# A two-helix minibinder against the plant protein BAA96220.1

The target was Dbj|BAA96220.1 from Mesangiospermae, possibly a single domain of it: MEEQFGGSDERWKGSLENITEMASNLDSLQKLLLKKAVFVEEDTFSRASLVSEQARTIKVLEQRVQTLERELDAAITAAAHARSEKRQAESSQKAAESRAQDVTKELENTTKVFKLHMEELRGMQEQISKRDNEIKLLEAIIQTLGGKERLGKSDVNG

The starting design was a 63-residue minibinder: GEEEIAKSLLEGIDNASALLIAIKETVNDKEIIKLIEKILSQAEMAHDGLSIIYAELEKEKNS

In silico complex, binder last:
Amino acid sequence: MEEQFGGSDERWKGSLENITEMASNLDSLQKLLLKKAVFVEEDTFSRASLVSEQARTIKVLEQRVQTLERELDAAITAAAHARSEKRQAESSQKAAESRAQDVTKELENTTKVFKLHMEELRGMQEQISKRDNEIKLLEAIIQTLGGKERLGKSDVNG
Amino acid sequence: GEEEIAKSLLEGIDNASALLIAIKETVNDKEIIKLIEKILSQAEMAHDGLSIIYAELEKEKNS
């Protein structure tokens, strides 16, 4: 219950010490008045003593309020900063996801175009091979006819 | 905040001082009078220090 005066403010220390000494001396005064049988109206003395106790209680409670207010303000500031960082991270994540989708789509399209070109090349290769075989067949036919039957064209002599 | 604490303590010290002065005026015992004067002197020092703190806190509030 007797909590820290969270404020380590040096300017308060001297004033609180003076108030504490006042409270101690008020207690001594009360005892002295009683010892000497001096009658003071109870209301008058009670109010003087009450002020000292109330001052101590008020100081403790208001220091606690002050500490809580600072902690709340720091928490609010930290939350705002965290929310800003979260929004920036989410924006960056969405931008990165969009770029990844764009690159993936571009890769897919490039792959499709590449496959079409490879199939076109394969088709051309087949056509070249087919023509080559036709040429070889025609050459074999010509050689057979030229070498065995068509002697007059190649061997004409005269 | 601290401003309210300083104000409350200043008011409390003023009230206590007024009551102690009233007691001093109604008693004749020198030992009692001497202790009251000691307490009033301590109250003056505390009031002076708190008044400085209160003034400083008002400046901070306005900045």

The site ran along helical stretches of the target from Arg11 to Lys36, through a loop around Val40, and on into the helix carrying Thr44 and Arg47. The binder faced it with two helices joined by a short loop. Every structure here was modeled, and every statement about binding is a prediction drawn from a computed interface score, not a measurement. Each design was made from, and compared with, the best one so far, called the parent.

## Both binder helices and their connecting loop

The first design combined Leu9Ile, Gln42His, Ala43Pro and Glu56Gln. Leu9 had packed on target Ile19 and Ala55, Gln42 had touched target Glu21 and hydrogen-bonded to Asn25, Ala43 had rested on target Met22, and Glu56 had paired with target Arg11. It was predicted to bind far worse, and the model could not place it reliably. Proline lacks the backbone NH that a helix needs, making Pro43 a plausible but unproven culprit.

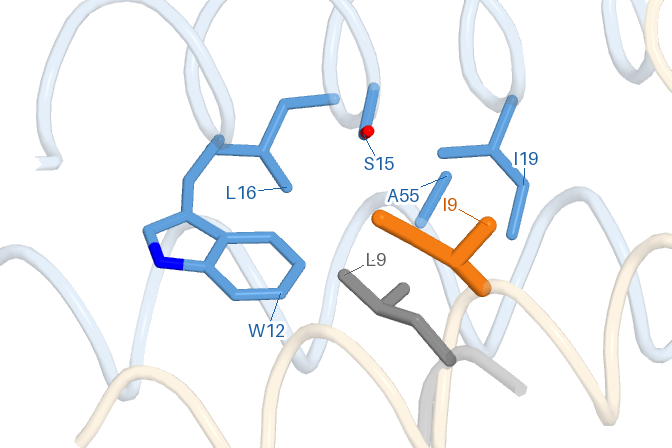
Leu9Ile near target Trp12, Ile19 and Ala55, with the old side chain gray, the new one orange and target residues blue. The close-ups each come from a single predicted structure, whose polar contacts are dashed; the discussion ignores those that don't recur across predictions.

Next came Leu20Met, Asp29Phe, Leu35Val and Ala43Pro. Besides the Ala43 contact, these affected Leu20 on target Leu26, the Asp29 salt bridge to target Lys36, and Leu35 on target Ser28 and Leu29. The calculation strongly disfavored the design and found no trustworthy pose. The shared proline again drew suspicion, though it was never tested alone.

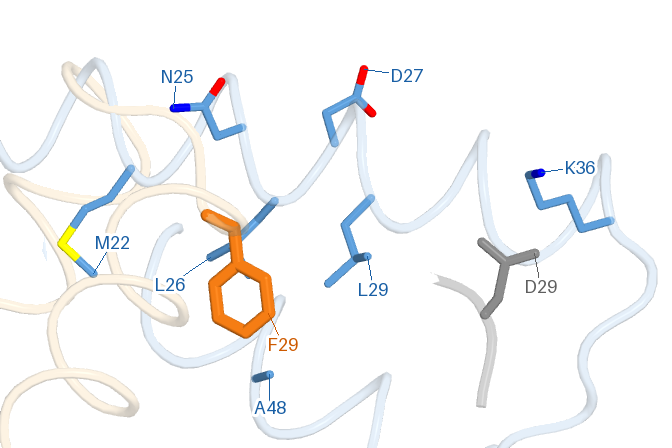
Asp29Phe, laid onto the parent's pose, with target residues including Leu29 and Lys36.

Another design carried Glu4Asp, Asp29His, Ile32Val and Lys38Glu. Glu4 had sat near the like-charged target Glu62, Asp29 had paired with target Lys36, and Lys38 had grazed target Asn25. Ile32 had nestled among target Leu32, Leu33, Lys36 and Val38. The design was inferior by the score, and its placement was uncertain. Shortening Ile32 may have loosened that hydrophobic cluster, but the four effects could not be separated.

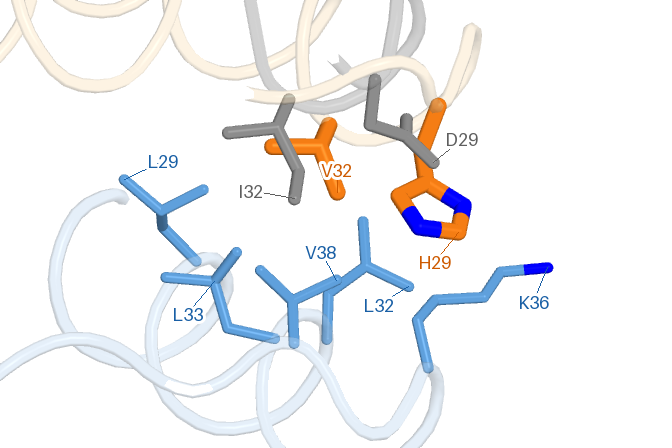
Ile32Val and Asp29His beside target Leu29, Leu32, Leu33, Lys36 and Val38.

## The middle of binder helix 2

Gln42Tyr, made alone, replaced the glutamine that lay against target Glu21 and hydrogen-bonded to Asn25. This design was predicted to bind far better and became the parent. Tyr42 gave up the hydrogen bond and packed on target Asn18 and Glu21. Binder Leu35 and Lys38 settled against target Asn25, and Ile52 reached target Arg11, while the binder's N-terminus lost some contacts. The broad ring probably covered this polar surface better than a flexible glutamine could.

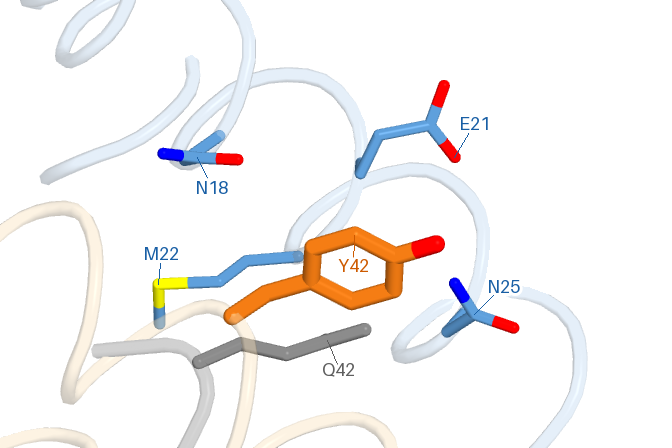
Gln42Tyr with target Asn18, Glu21, Met22 and Asn25.

Ala43Val enlarged the neighboring residue, which had rested on target Met22. The result was expected to be a weaker binder. Val43 still touched that methionine, but binder Ile39 no longer did, and Ile52 left target Arg11. In this parent, the branched side chain may have disturbed the surrounding packing.

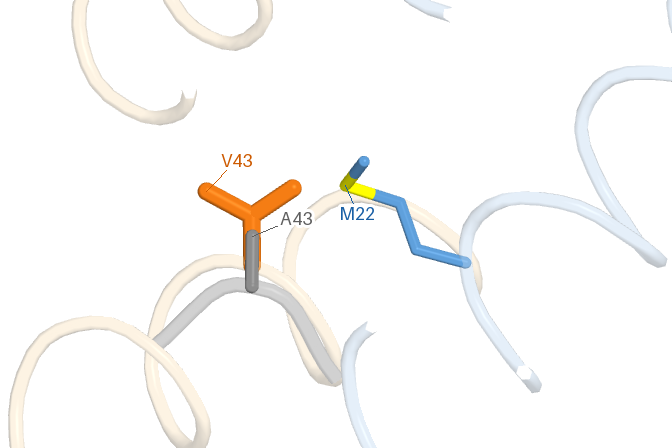
Ala43Val against target Met22.

## The patches around target Arg47 and Lys36

Asn15Asp, Leu19Lys and Glu31Arg were introduced together. Asn15 had no lasting target contact, Leu19 had packed on target Thr44 and Arg47, and Glu31 had touched target Leu32 and paired with Lys36. The design was far inferior by the score. Asp15 met target Arg47, and Lys19 stayed on target Thr44 while hydrogen-bonding to the backbone of Asp43. Arg31 kept its packing but lost the salt bridge, and a positive charge near target Lys36 was a likely liability.

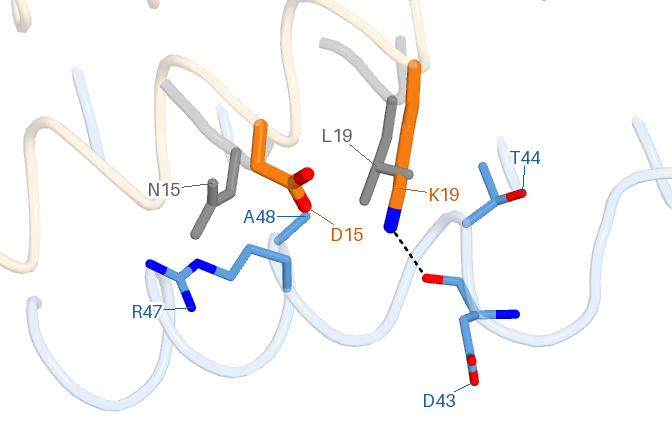
Leu19Lys and Asn15Asp near target Asp43, Thr44, Arg47 and Ala48.

The following design made Glu2Leu, Ala6Ser, Glu31Asp and Lys38Gln. Glu2 and Ala6 had both lain on target Trp12, Glu31 had engaged target Leu32 and Lys36, and Lys38 had leaned on target Asn25. Predicted binding was about the same, so the parent stayed. Leu2 still packed on the tryptophan, Ser6 only brushed it, and Gln38 hydrogen-bonded to target Asn25. Asp31 lost the leucine contact but kept the salt bridge, suggesting that charge mattered more than length there.

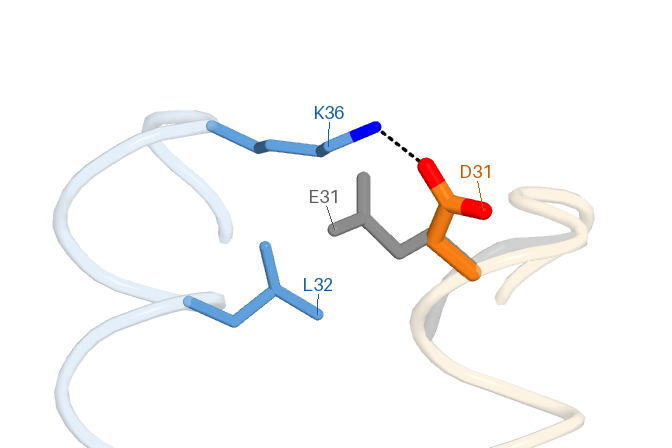
Glu31Asp beside target Leu32 and Lys36.

Leu19Lys was then made alone, replacing the leucine on target Thr44 and Arg47. The calculation showed no real preference, and the parent was kept. Lys19 retained only the threonine contact, presumably through the hydrocarbon part of its side chain. The lysine by itself therefore did not explain the earlier triple substitution's loss.

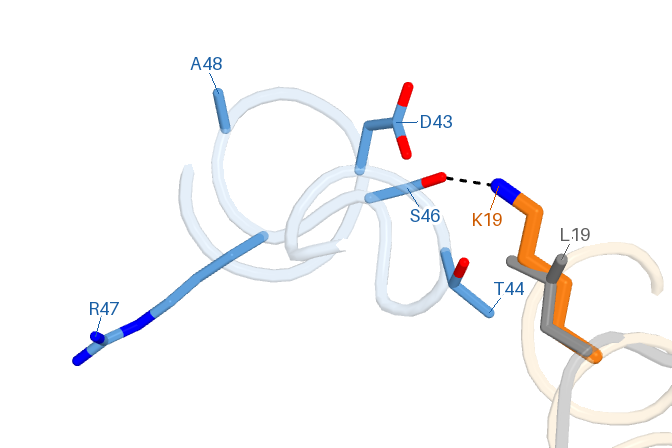
Leu19Lys with target Asp43, Thr44, Ser46, Arg47 and Ala48.

Asp29Phe, also alone, changed the loop residue that formed a salt bridge with target Lys36. It was level with the parent by the score and was not carried forward. Phe29 packed on target Lys36 and Val38, so new hydrophobic contact may have offset the lost charge pair.

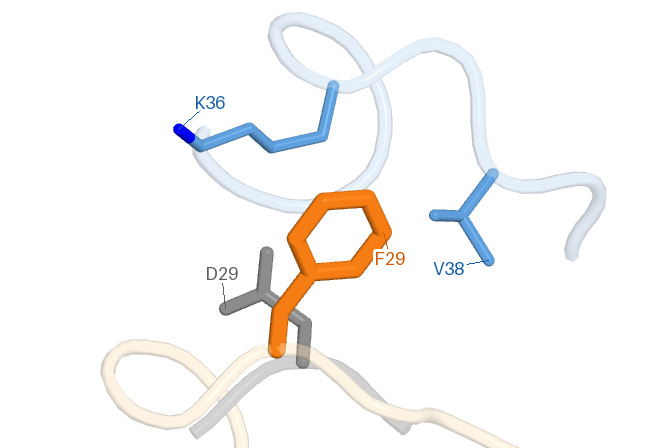
Asp29Phe next to target Lys36 and Val38.

## The surface around target Met22 and Arg11

Ala43Asp put a charge where alanine had touched target Met22. It was predicted to bind worse. Asp43 stayed against the methionine, while binder Leu20 lost target Leu26. A carboxylate beside a nonpolar side chain probably shed water without gaining a compensating partner.

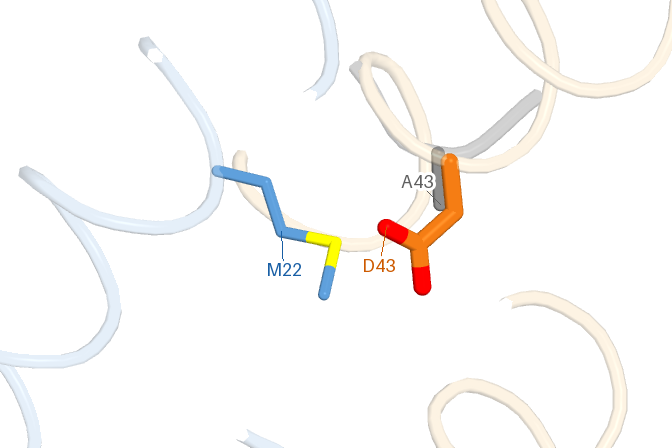
Ala43Asp against target Met22.

The next design joined Glu2Tyr, Ile39Trp and Ile53Leu. Glu2 had touched target Trp12, Ile39 had fitted among target Met22, Asn25, Leu26 and Leu29, and Ile53 had covered target Arg11 and Trp12. The calculation disfavored it. Tyr2 made no lasting contact, while Leu53 added target Ser8. Trp39 hydrogen-bonded to the backbone of target Met22 but lost Leu29. Binder Ala6, Leu20 and Glu31 also lost packing, hinting that the bulky indole shifted the binder.

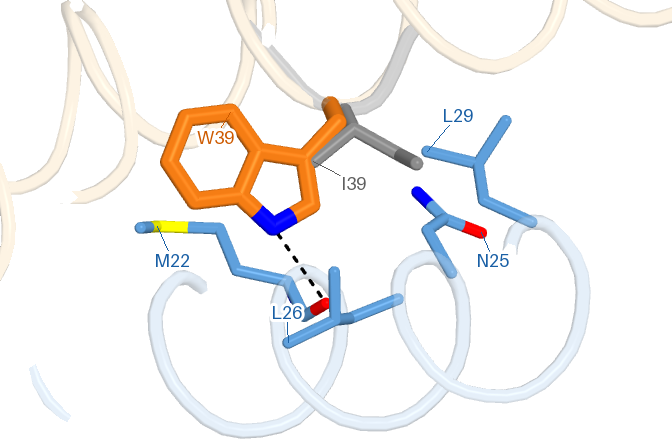
Ile39Trp with target Met22, Asn25, Leu26 and Leu29, the parent laid onto the new pose.

Ala16Glu, Glu31Trp, Lys38Tyr and Gly49Arg followed. Ala16 had packed on target Ala48, Glu31 had engaged target Leu32 and Lys36, Lys38 had touched target Asn25, and Gly49 had skimmed target Arg11 and Ser15. This was expected to be a much weaker binder, and no reliable pose emerged. Crowding at two small positions, repulsion from target Arg11 and removal of the acid at position 31 could all have contributed.

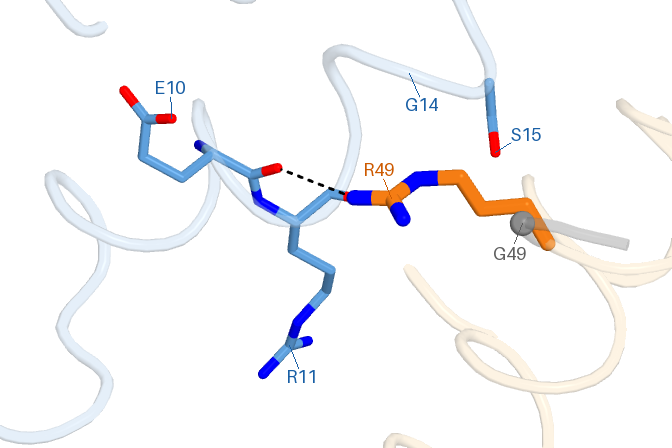
Gly49Arg near target Glu10, Arg11, Gly14 and Ser15.

## Binder helix 1 and its neighbors on helix 2

Asn15Asp and Leu19Lys returned, now with Glu58Gln. Of the old residues, only Leu19 had held steady contacts, with target Thr44 and Arg47. The design was superior by the score and became the parent. Asp15 packed on target Arg47, Lys19 hydrogen-bonded to the backbone of target Thr44, and Gln58 stayed clear. Binder Leu20 moved from target Leu26 to Phe45, which Ile23 also reached. Since Lys19 alone had been neutral, the gain apparently needed Asp15, Gln58 or the combination. The contrast also pointed to Glu31Arg as the main cause of the earlier loss.

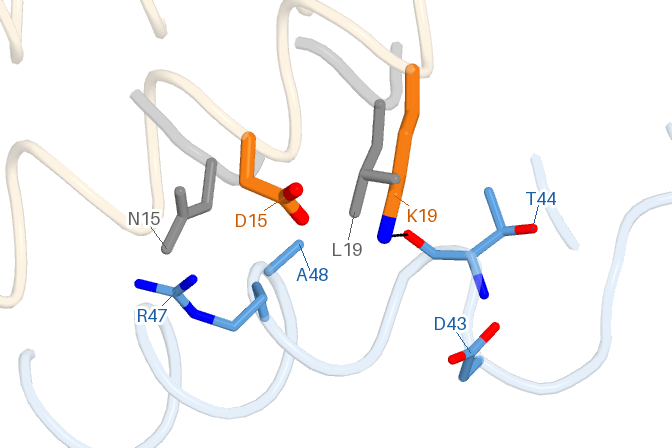
Leu19Lys and Asn15Asp with target Asp43, Thr44, Arg47 and Ala48.

Ile13Leu, Thr26Ser, Ala43Val and Glu56Asp came next. Ile13 had packed on target Ile19, Thr26 had no steady partner, Ala43 had touched target Met22, and Glu56 had paired with target Arg11. The calculation favored this design, making it the new parent. Leu13 switched to target Val51 and Val43 stayed on target Met22, while neither Ser26 nor Asp56 held a contact. Valine had hurt on its own in an earlier parent, so the altered surroundings may have accommodated it, or other substitutions outweighed its cost. The contacts did not settle which.

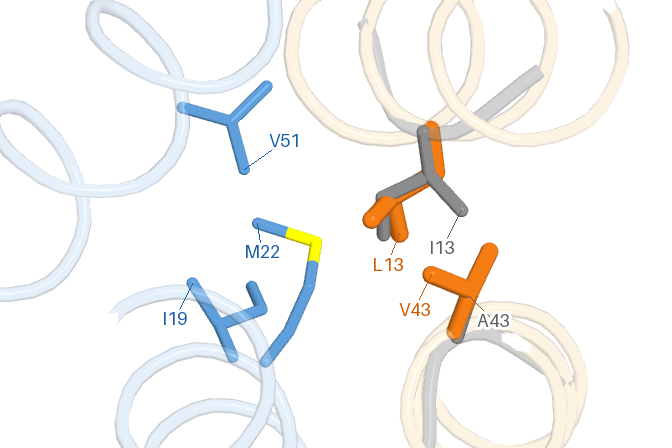
Ile13Leu and Ala43Val with target Ile19, Met22 and Val51.

Asp15Glu lengthened the acid lying against target Arg47. It was expected to bind about as well as the parent, which was retained. Glu15 formed a salt bridge with the arginine, but binder Lys19 lost its hydrogen bond to target Thr44. The two changes may have canceled.

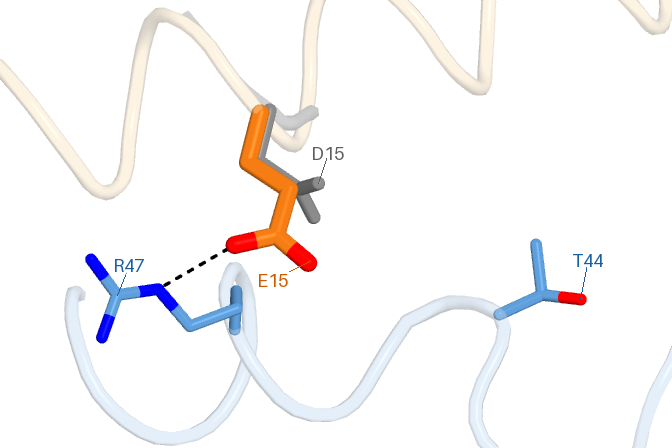
Asp15Glu near target Thr44 and Arg47.

Ala46Pro changed a helix 2 residue that had only lightly touched target Ser15, Asn18 and Ile19. The design was inferior by the score. Pro46 packed on all three, although binder Leu35 lost target Asn25. Strain from a mid-helix proline probably outweighed the closer contact.

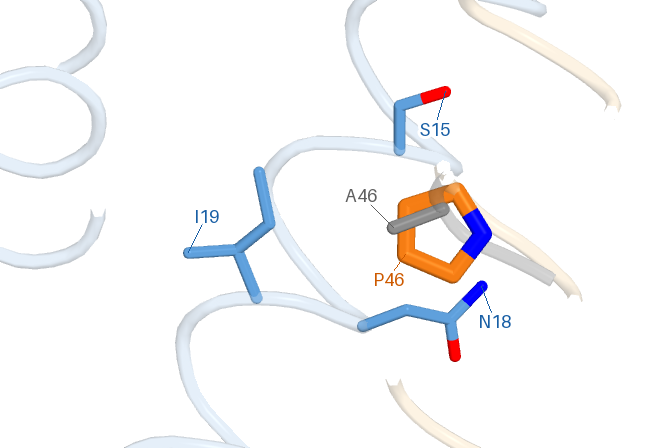
Ala46Pro beside target Ser15, Asn18 and Ile19.

Ala6Met, Asp15Gln and Ile39Trp were then combined. Ala6 had rested on target Trp12, Asp15 on target Arg47, and Ile39 on target Asn25, Leu26 and Leu29. The design was predicted to bind far worse and could not be placed with confidence. Trp39 had now appeared in two disfavored designs, consistent with crowding, though a larger residue at position 6 or the lost charge at 15 could also have mattered.

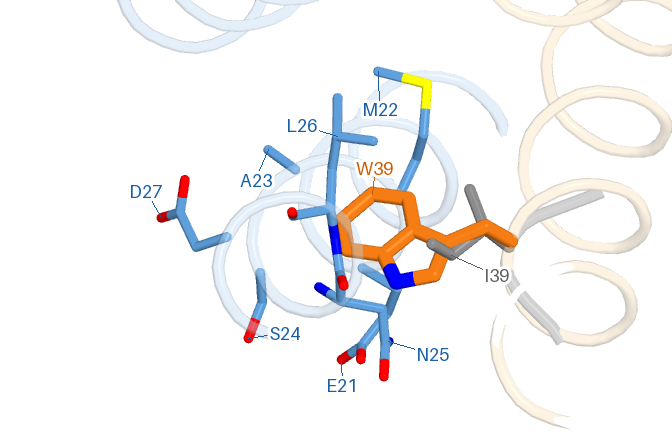
Ile39Trp, laid onto the parent's pose, with target Glu21 through Asp27.

## The whole interface

The best design carried Ile13Leu, Asn15Asp, Leu19Lys, Thr26Ser, Gln42Tyr, Ala43Val, Glu56Asp and Glu58Gln. It was predicted to bind far better than the start, with a confidently modeled interface.

Its sequence was: GEEEIAKSLLEGLDDASAKLIAIKESVNDKEIIKLIEKILSYVEMAHDGLSIIYADLQKEKNS

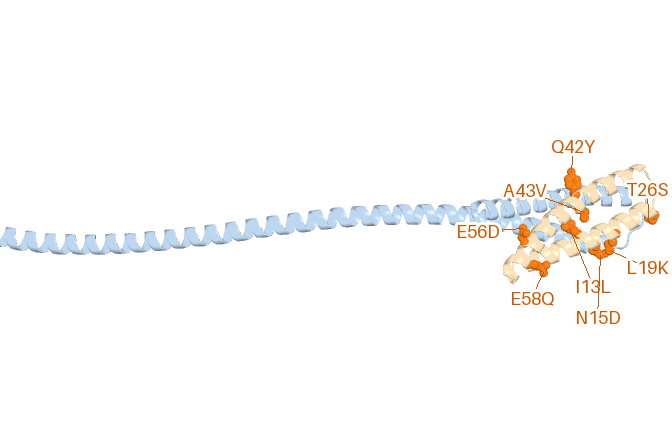
The final complex, with the target pale blue, the binder pale orange and side chains that differ from the start as orange spheres.

The predictions favored a hydrophobic core with polar edges. Binder Ile32, Leu35, Ile36 and Ile39 covered the target's leucines at 26, 29, 32 and 33, while binder Leu20 and Ile23 met target Phe45. Binder Leu9 and Leu13 lay on target Val51, and binder Ala6, Leu9, Leu50 and Ile53 gathered around target Trp12. The clearest single gain came from tyrosine at binder position 42, which finally spanned target Asn18, Glu21 and Met22.

At the edges, the calculations appeared to favor an acid at binder position 31, facing target Lys36, and accepted either acid at 15, facing target Arg47. The salt bridges from binder positions 29 and 56 seemed dispensable. Position 43 suited a small nonpolar residue, with valine acceptable only in some company. The predictions argued against proline within helix 2 and aspartate against target Met22. Less directly, since these were never tested alone, they also argued against arginine at binder position 31 and tryptophan at 39.